Client: Which surface of the target does the binder cover? The target is a bacterial HMA domain-containing protein, and the binder is an antibody Fv.

Target sequence: MTKYTLVVDGMMCGMCESHVNDAVRKAFPVKKVTSSHSRKQTVVVAEEPIDEARLRQVIDATGYTVQSVSCEPYEKKGLFSWGK

Starting heavy (HC) and light (LC) variable domains: VH: EVQLVESGGGVVQPGRSLRLSCAASEFSSRVYFMHWVRQAPGKGLEWVALIMNLDGTKYYADSVKGRFTISRDNSKNTLYLQMNSLRAEDTAVYYCARDFGPSSSGNYYESVWGQGTTVTVSS VL: EIVMTQSPAFMSATPGDKVNISCKASQDIKGDLNWYQQKPGEAAIFIIQEAKKLQPGISPRFSGSGYGTDFTLTINNIESEDAAYYFCLQLKSYPLTFGGGTKVEIK

The predicted pose of the binder on its target:
């Protein structure tokens, strides 16, 4: 699985977060998407890699601004790895 | 300051239609939503419908879904609520509200409401 | 649907009082709660953003607190001009829902 962490500016409430999440779900077969306006962050987990340029375009089209995108391999943490 | 003026209210029979308008003194840029909120006589506020400014995504309360349509016309700086198949329980003062996104310098947003237009649905 | 329970529905206060108005959410809404003031015959005015942020131009006698499910609007040193109907609104998730409102009168 791949985890994408996006810095997103312009979200001001939970409805803004839902709007971004819905836009991502509509455009991509993601396993999970969450957004936080207080952290200026959207996190996307996908089974298969998705095109970062398309992901940015989808979110920018909502009117919020993607400032950066990073990605990393994603695995569910075990009990021992969660400890630090 | 942006001002909102609602119009189009009136007295109508059940099953009829009305279109409410909300005129704004200006539309501003990006990332805000506009919505309608109603208050029945002696009751609290009920959110009715919302439209996202940039992409036009719409949300409706279950009580009006399928009967009401929110829309806007950017060329006229006007928000609309098309109300079809009106029922007695739709009787209320209808408020238009706009939530502006953050200013270029701020982490605040503004929320502006109109003074309302009255809809009475009565036989 | 997130139910917002607002209390009291009505209160009478004396100038100089400290007044507390409560909104409780049926689910965790984090800080996604706004407060509004509506004076008789006027449009509603936005006073508190995201539970705690006092809006520009609103008297510092108003403050908001809370996170998660329990929220309070506080009016310190209440004045006759504060007579109004006060509402909370949750913006955490669809459908947006209001508290039942509090009518504040000043004696």
């Amino acid at each position: 699985m791949t985890k994408y962490t996006l810095v997103v500016d312009g979200m001001m409430c939970g409805m803004c977060e839902s709007h971004v999440n819905d836009a991502v779900r509509k455009a991509f077969p993601v396993k999970k998407v969450t957004s936080s306006h207080s952290r200026k962050q959207t996190v996307v987990v996908a089974e298969e890699p998705i095109d970062e340029a398309r992901l940015r375009q989808v979110i920018d089209a909502t009117g919020y601004t993607v400032q950066s995108v990073s990605c990393e391999p994603y695995e569910k943490k075990g009990l021992f790895s969660w400890g630090k | 300051e942006v001002q909102l003026v609602e119009s189009g209210g009136g007295v109508v029979q059940p099953g009829r239609s009305l279109r409410l308008s909300c005129a704004a003194s200006e539309f501003s840029s990006r990332v805000y939503f506009m919505h309608w909120v109603r208050q029945a006589p002696g009751k609290g506020l009920e959110w009715v419908a919302l439209i996202m400014n940039l992409d036009g995504t719409k949300y409706y309360a279950d009580s009006v879904k399928g009967r009401f349509t929110i829309s806007r016309d950017n060329s006229k700086n006007t928000l609309y609520l098309q109300m079809n198949s009106l029922r007695a329980e739709d009787t209320a003062v209808y408020y238009c509200a706009r939530d502006f996104g953050p200013s270029s310098s701020g982490n605040y947003y503004e929320s502006v409401w109109g003074q309302g237009t009255t809809v009475t649905v009565s036989s | 649907e997130i139910v917002m329970t607002q209390s009291p529905a009505f209160m009478s206060a004396t100038p100089g009082d400290k007044v507390n108005i409560s909104c409780k959410a049926s689910q965790d809404i984090k800080g996604d709660l706004n407060w509004y003031q509506q004076k008789p015959g006027e449009a509603a005015i936005f006073i508190i953003q995201e539970a705690k942020k006092l809006q520009p131009g609103i008297s510092p006698r108003f403050s908001g607190s809370g996170y998660g499910t329990d929220f309070t609007l506080t009016i310190n040193n209440i004045e006759s001009e504060d007579a109004a109907y006060y509402f909370c609104l949750q913006l955490k998730s669809y459908p947006l829902t209001f508290g039942g409102g509090t009518k504040v009168e000043i004696k």

Consultant: It covers the loop holding the target's M12 and C13, the following helix from G14 to D22, and the nearby H37 and A61 to Y64. Numbering runs sequentially along each chain, not by an antibody scheme. All structures and binding effects here are computed, not measured.

Client: What does the first trial, LC L91M, do?

Consultant: It comes out level with the starting design in the prediction. In CDR-L3, leucine packs on target C13 and makes backbone hydrogen bonds with G14 and M15. The flexible methionine packs on both C13 and M15 but loses the G14 bond, and LC D32 loses its bond to target H37. The mutation is not kept.

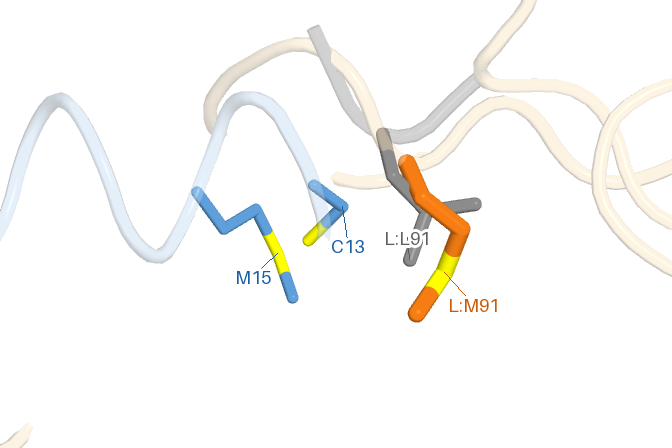
LC L91M beside target C13 and M15, with the old side chain gray, the new one orange and target residues blue. Each close-up shows one of several predicted models, with close polar atoms joined by dashes; only those that persist from model to model count as bonds in the text.

Client: And HC R30M, in CDR-H1?

Consultant: The prediction is about the same. Neither arginine nor methionine holds a steady target contact, which probably explains why removing the charge matters little.

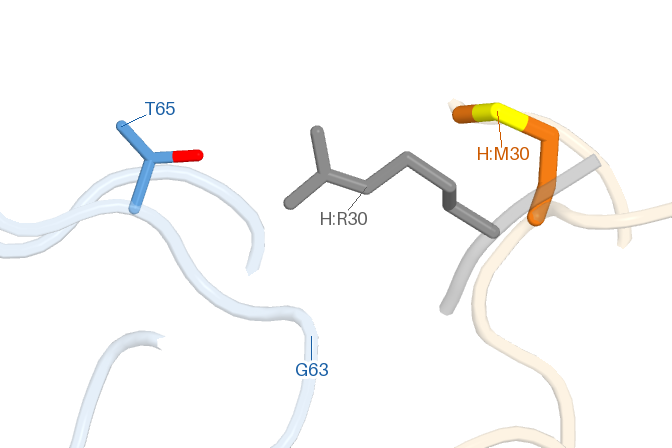
HC R30M near target G63 and T65.

Client: What about LC L96G?

Consultant: That is a tie. This CDR-L3 leucine rests against target M15, which glycine hardly reaches. New contacts may compensate: HC F100 meets target C16, and LC K92 makes a backbone hydrogen bond with M15.

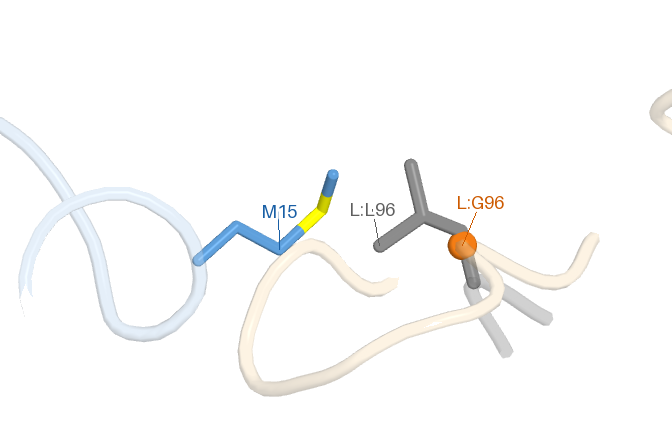
LC L96G beside target M15.

Client: How does HC V31I fare?

Consultant: It comes out even. Valine in CDR-H1 lies against target G63 and Y64, while the larger isoleucine has no lasting contact. That loss has no evident predicted cost.

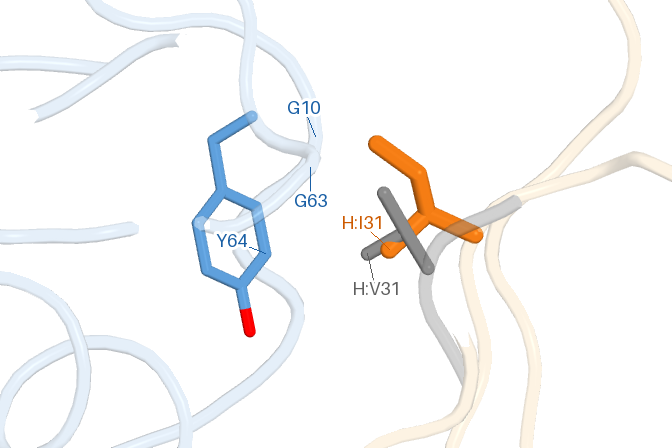
HC V31I with target G10, G63 and Y64.

Client: Does LC Y94W change anything?

Consultant: The prediction barely moves. Both rings pack on target M15 from CDR-L3, so tyrosine seems to supply enough aromatic surface already.

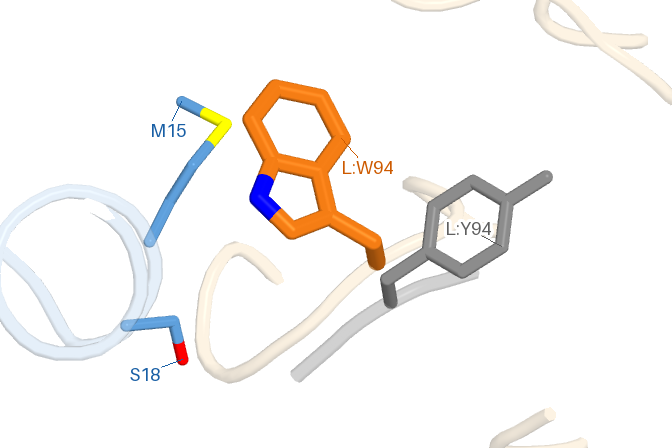
LC Y94W beside target M15 and S18.

Client: What happens with HC T57V, in CDR-H2?

Consultant: It finishes level, so threonine stays. Valine swaps a hydroxyl for a methyl, but both side chains only graze target H19.

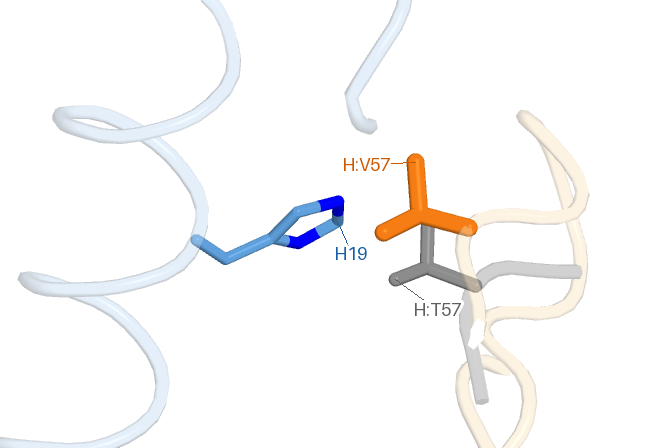
HC T57V near target H19.

Client: And HC Y108I, in CDR-H3?

Consultant: It is neither ahead nor behind. Tyrosine has no steady contact, and isoleucine merely brushes target M12, apparently too lightly to matter.

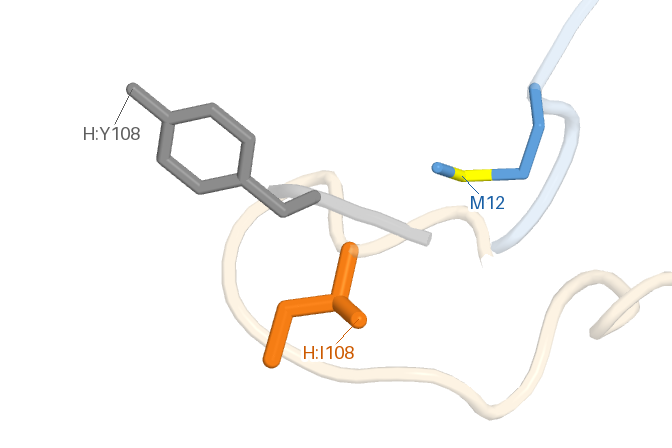
HC Y108I near target M12.

Client: How about HC R30S?

Consultant: It draws with the starting design. Small, polar serine has no stable hold on the target, just like arginine and methionine, so this position appears tolerant.

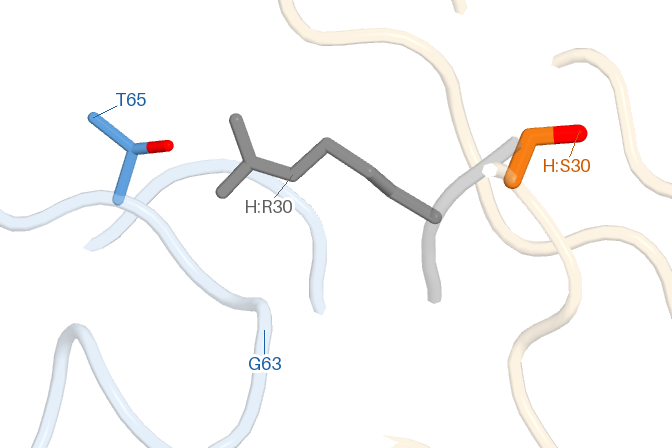
HC R30S near target G63 and T65.

Client: What does HC L54W do in CDR-H2?

Consultant: It comes out about equal. Leucine touches target G63, and tryptophan spreads onto T62 as well, yet the wider coverage brings no predicted gain.

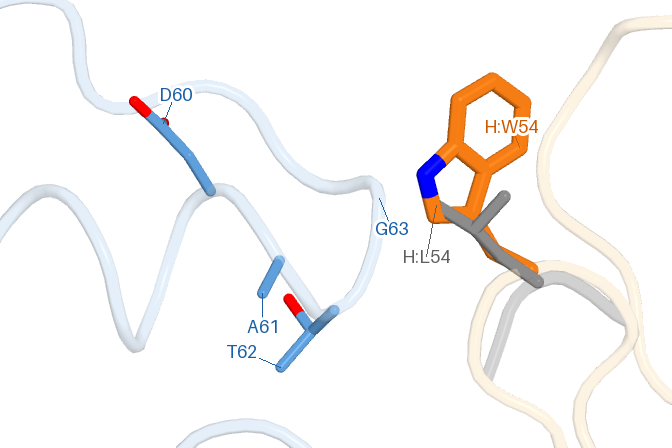
HC L54W beside target D60 to G63.

Client: And LC D32L, in CDR-L1?

Consultant: It comes out behind in the prediction. Aspartate packs on target C13 and hydrogen-bonds to H37 and the G14 backbone. Leucine's side chain cannot make such bonds, which may be the cause, but the variant's placement is too uncertain to read its contacts.

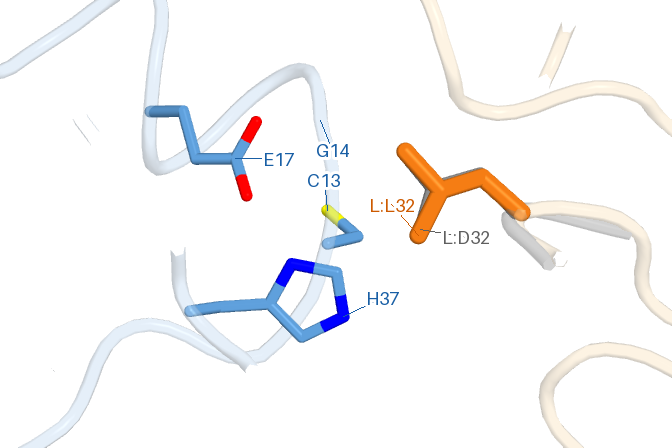
LC D32L overlaid on the earlier design's pose, with target C13, G14, E17 and H37.

Client: Where does HC L54V land?

Consultant: It comes out ahead in the prediction and becomes the best design so far. Valine contacts target T62 as well as G63, and HC T57 now packs on target H19. Tryptophan also reaches T62 without benefit, so that contact alone is no explanation. Perhaps a short, branched side chain lets the loop sit more snugly.

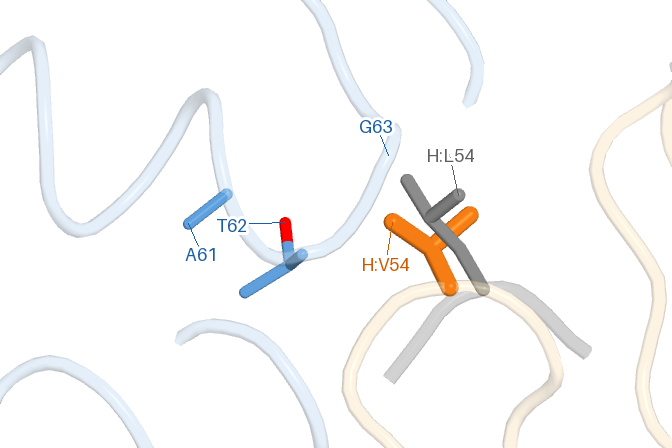
HC L54V beside target A61, T62 and G63.

Client: With that carried forward, what about LC L91F?

Consultant: It falls behind the best design so far. Here leucine fits against target C13 and M15, with backbone bonds to G14 and M15. Phenylalanine yields no reliable pose. Since methionine is tolerated, I infer that a rigid ring is awkward in this space.

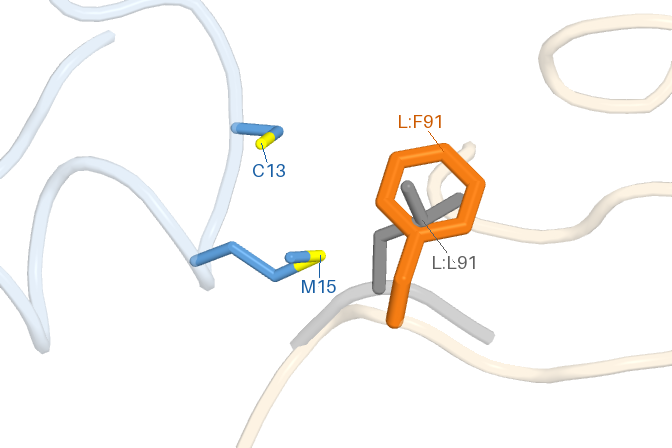
LC L91F beside target C13 and M15.

Client: What is the outcome for LC D32G?

Consultant: It comes out far behind in the prediction. In this background aspartate packs on target C13 and bonds to the G14 backbone, whereas the glycine variant cannot be placed with confidence. Both replacements remove the carboxylate, suggesting that this group matters. The G14 bond is the likelier anchor, since the H37 bond disappears in several level trials.

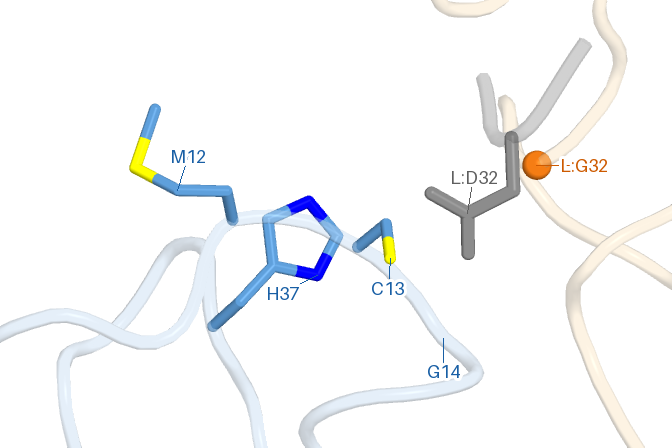
LC D32G with target M12, C13, G14 and H37.

Client: How does HC M52F do, in CDR-H2?

Consultant: It comes out far ahead in the prediction and joins HC L54V in the best design so far. Methionine and phenylalanine both pack on target H19, so the contact partner does not explain the jump. A flat, rigid ring may fit the histidine and its helix better than a flexible chain.

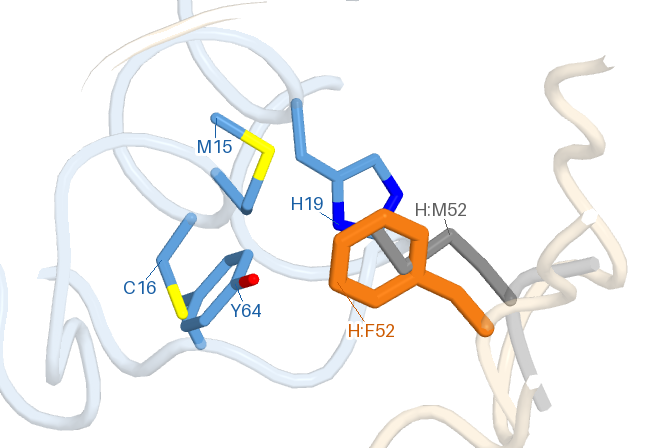
HC M52F with target M15, C16, H19 and Y64.

Client: What does HC T57V do in this background?

Consultant: This time it moves ahead and is kept. Threonine now packs on target H19, and valine does likewise, although LC L91 loses its backbone bond to target M15. A nonpolar group plausibly pays off only once this position lies against H19. HC 52 and 54 have both changed since the earlier trial, so neither alone can be credited.

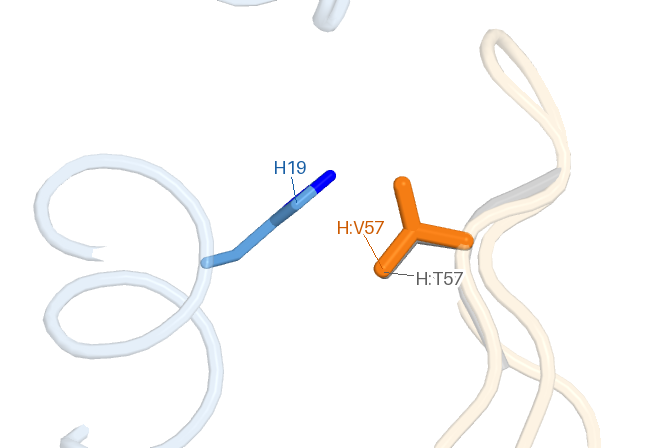
HC T57V beside target H19.

Client: And the reversion HC V54L?

Consultant: It comes out far behind, so valine stays. Leucine keeps target G63 but gives up T62. HC F52 also loses target M15, and HC F100 loses M12 and C13. HC P102 meets M12 and the LC L91 bond to M15 returns, evidently without compensating. The longer side chain may shift how the whole HC sits.

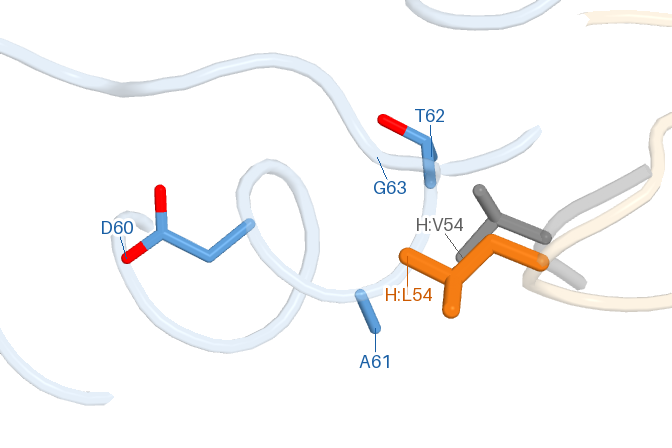
HC V54L beside target D60 to G63.

Client: What about HC Y32L, in CDR-H1?

Consultant: It comes out level and is not kept. Tyrosine has no steady contact, while leucine packs on target M12, and HC F33 gains target C13. However, HC V31 leaves target G63 and Y64, and HC F100 leaves M12, so gains and losses may cancel.

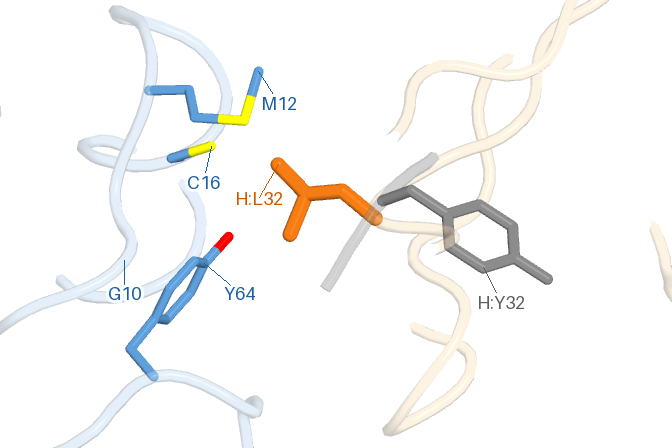
HC Y32L with target G10, M12, C16 and Y64.

Client: Which design is best overall?

Consultant: The one with HC M52F+L54V+T57V, all in CDR-H2. It comes out far ahead of the start in the prediction, with a confidently modelled interface.

Final sequences: VH: EVQLVESGGGVVQPGRSLRLSCAASEFSSRVYFMHWVRQAPGKGLEWVALIFNVDGVKYYADSVKGRFTISRDNSKNTLYLQMNSLRAEDTAVYYCARDFGPSSSGNYYESVWGQGTTVTVSS VL: EIVMTQSPAFMSATPGDKVNISCKASQDIKGDLNWYQQKPGEAAIFIIQEAKKLQPGISPRFSGSGYGTDFTLTINNIESEDAAYYFCLQLKSYPLTFGGGTKVEIK

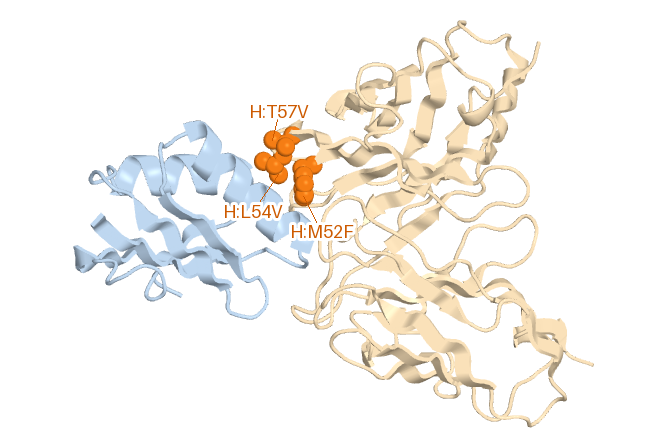
The whole final complex, with the target pale blue, the binder pale orange and side chains that differ from the start as orange spheres.

Client: So what does this target want from a binder?

Consultant: The predictions favor close nonpolar packing with polar anchors around it. They prefer an aromatic ring at HC 52, where phenylalanine finally covers target M15, C16 and H19. Compact valine suits HC 54, against target T62 and G63, and suits HC 57 once its neighbors are in place.

They also favor aspartate at LC 32, bonding to the target's G14 backbone, and leucine or methionine at LC 91, against C13 and M15. In the final model, HC F100 and Y109 cover target M12, while HC D55, HC Y59 and LC K92 make polar links to target H19, D22 and E17 respectively, though no trial tests these positions.

The choices to avoid are leucine or glycine at LC 32, phenylalanine at LC 91 and a return to leucine at HC 54. Extra bulk at HC 31 or LC 94, and the substitutions at HC 30, 32 and 108, bring no predicted benefit.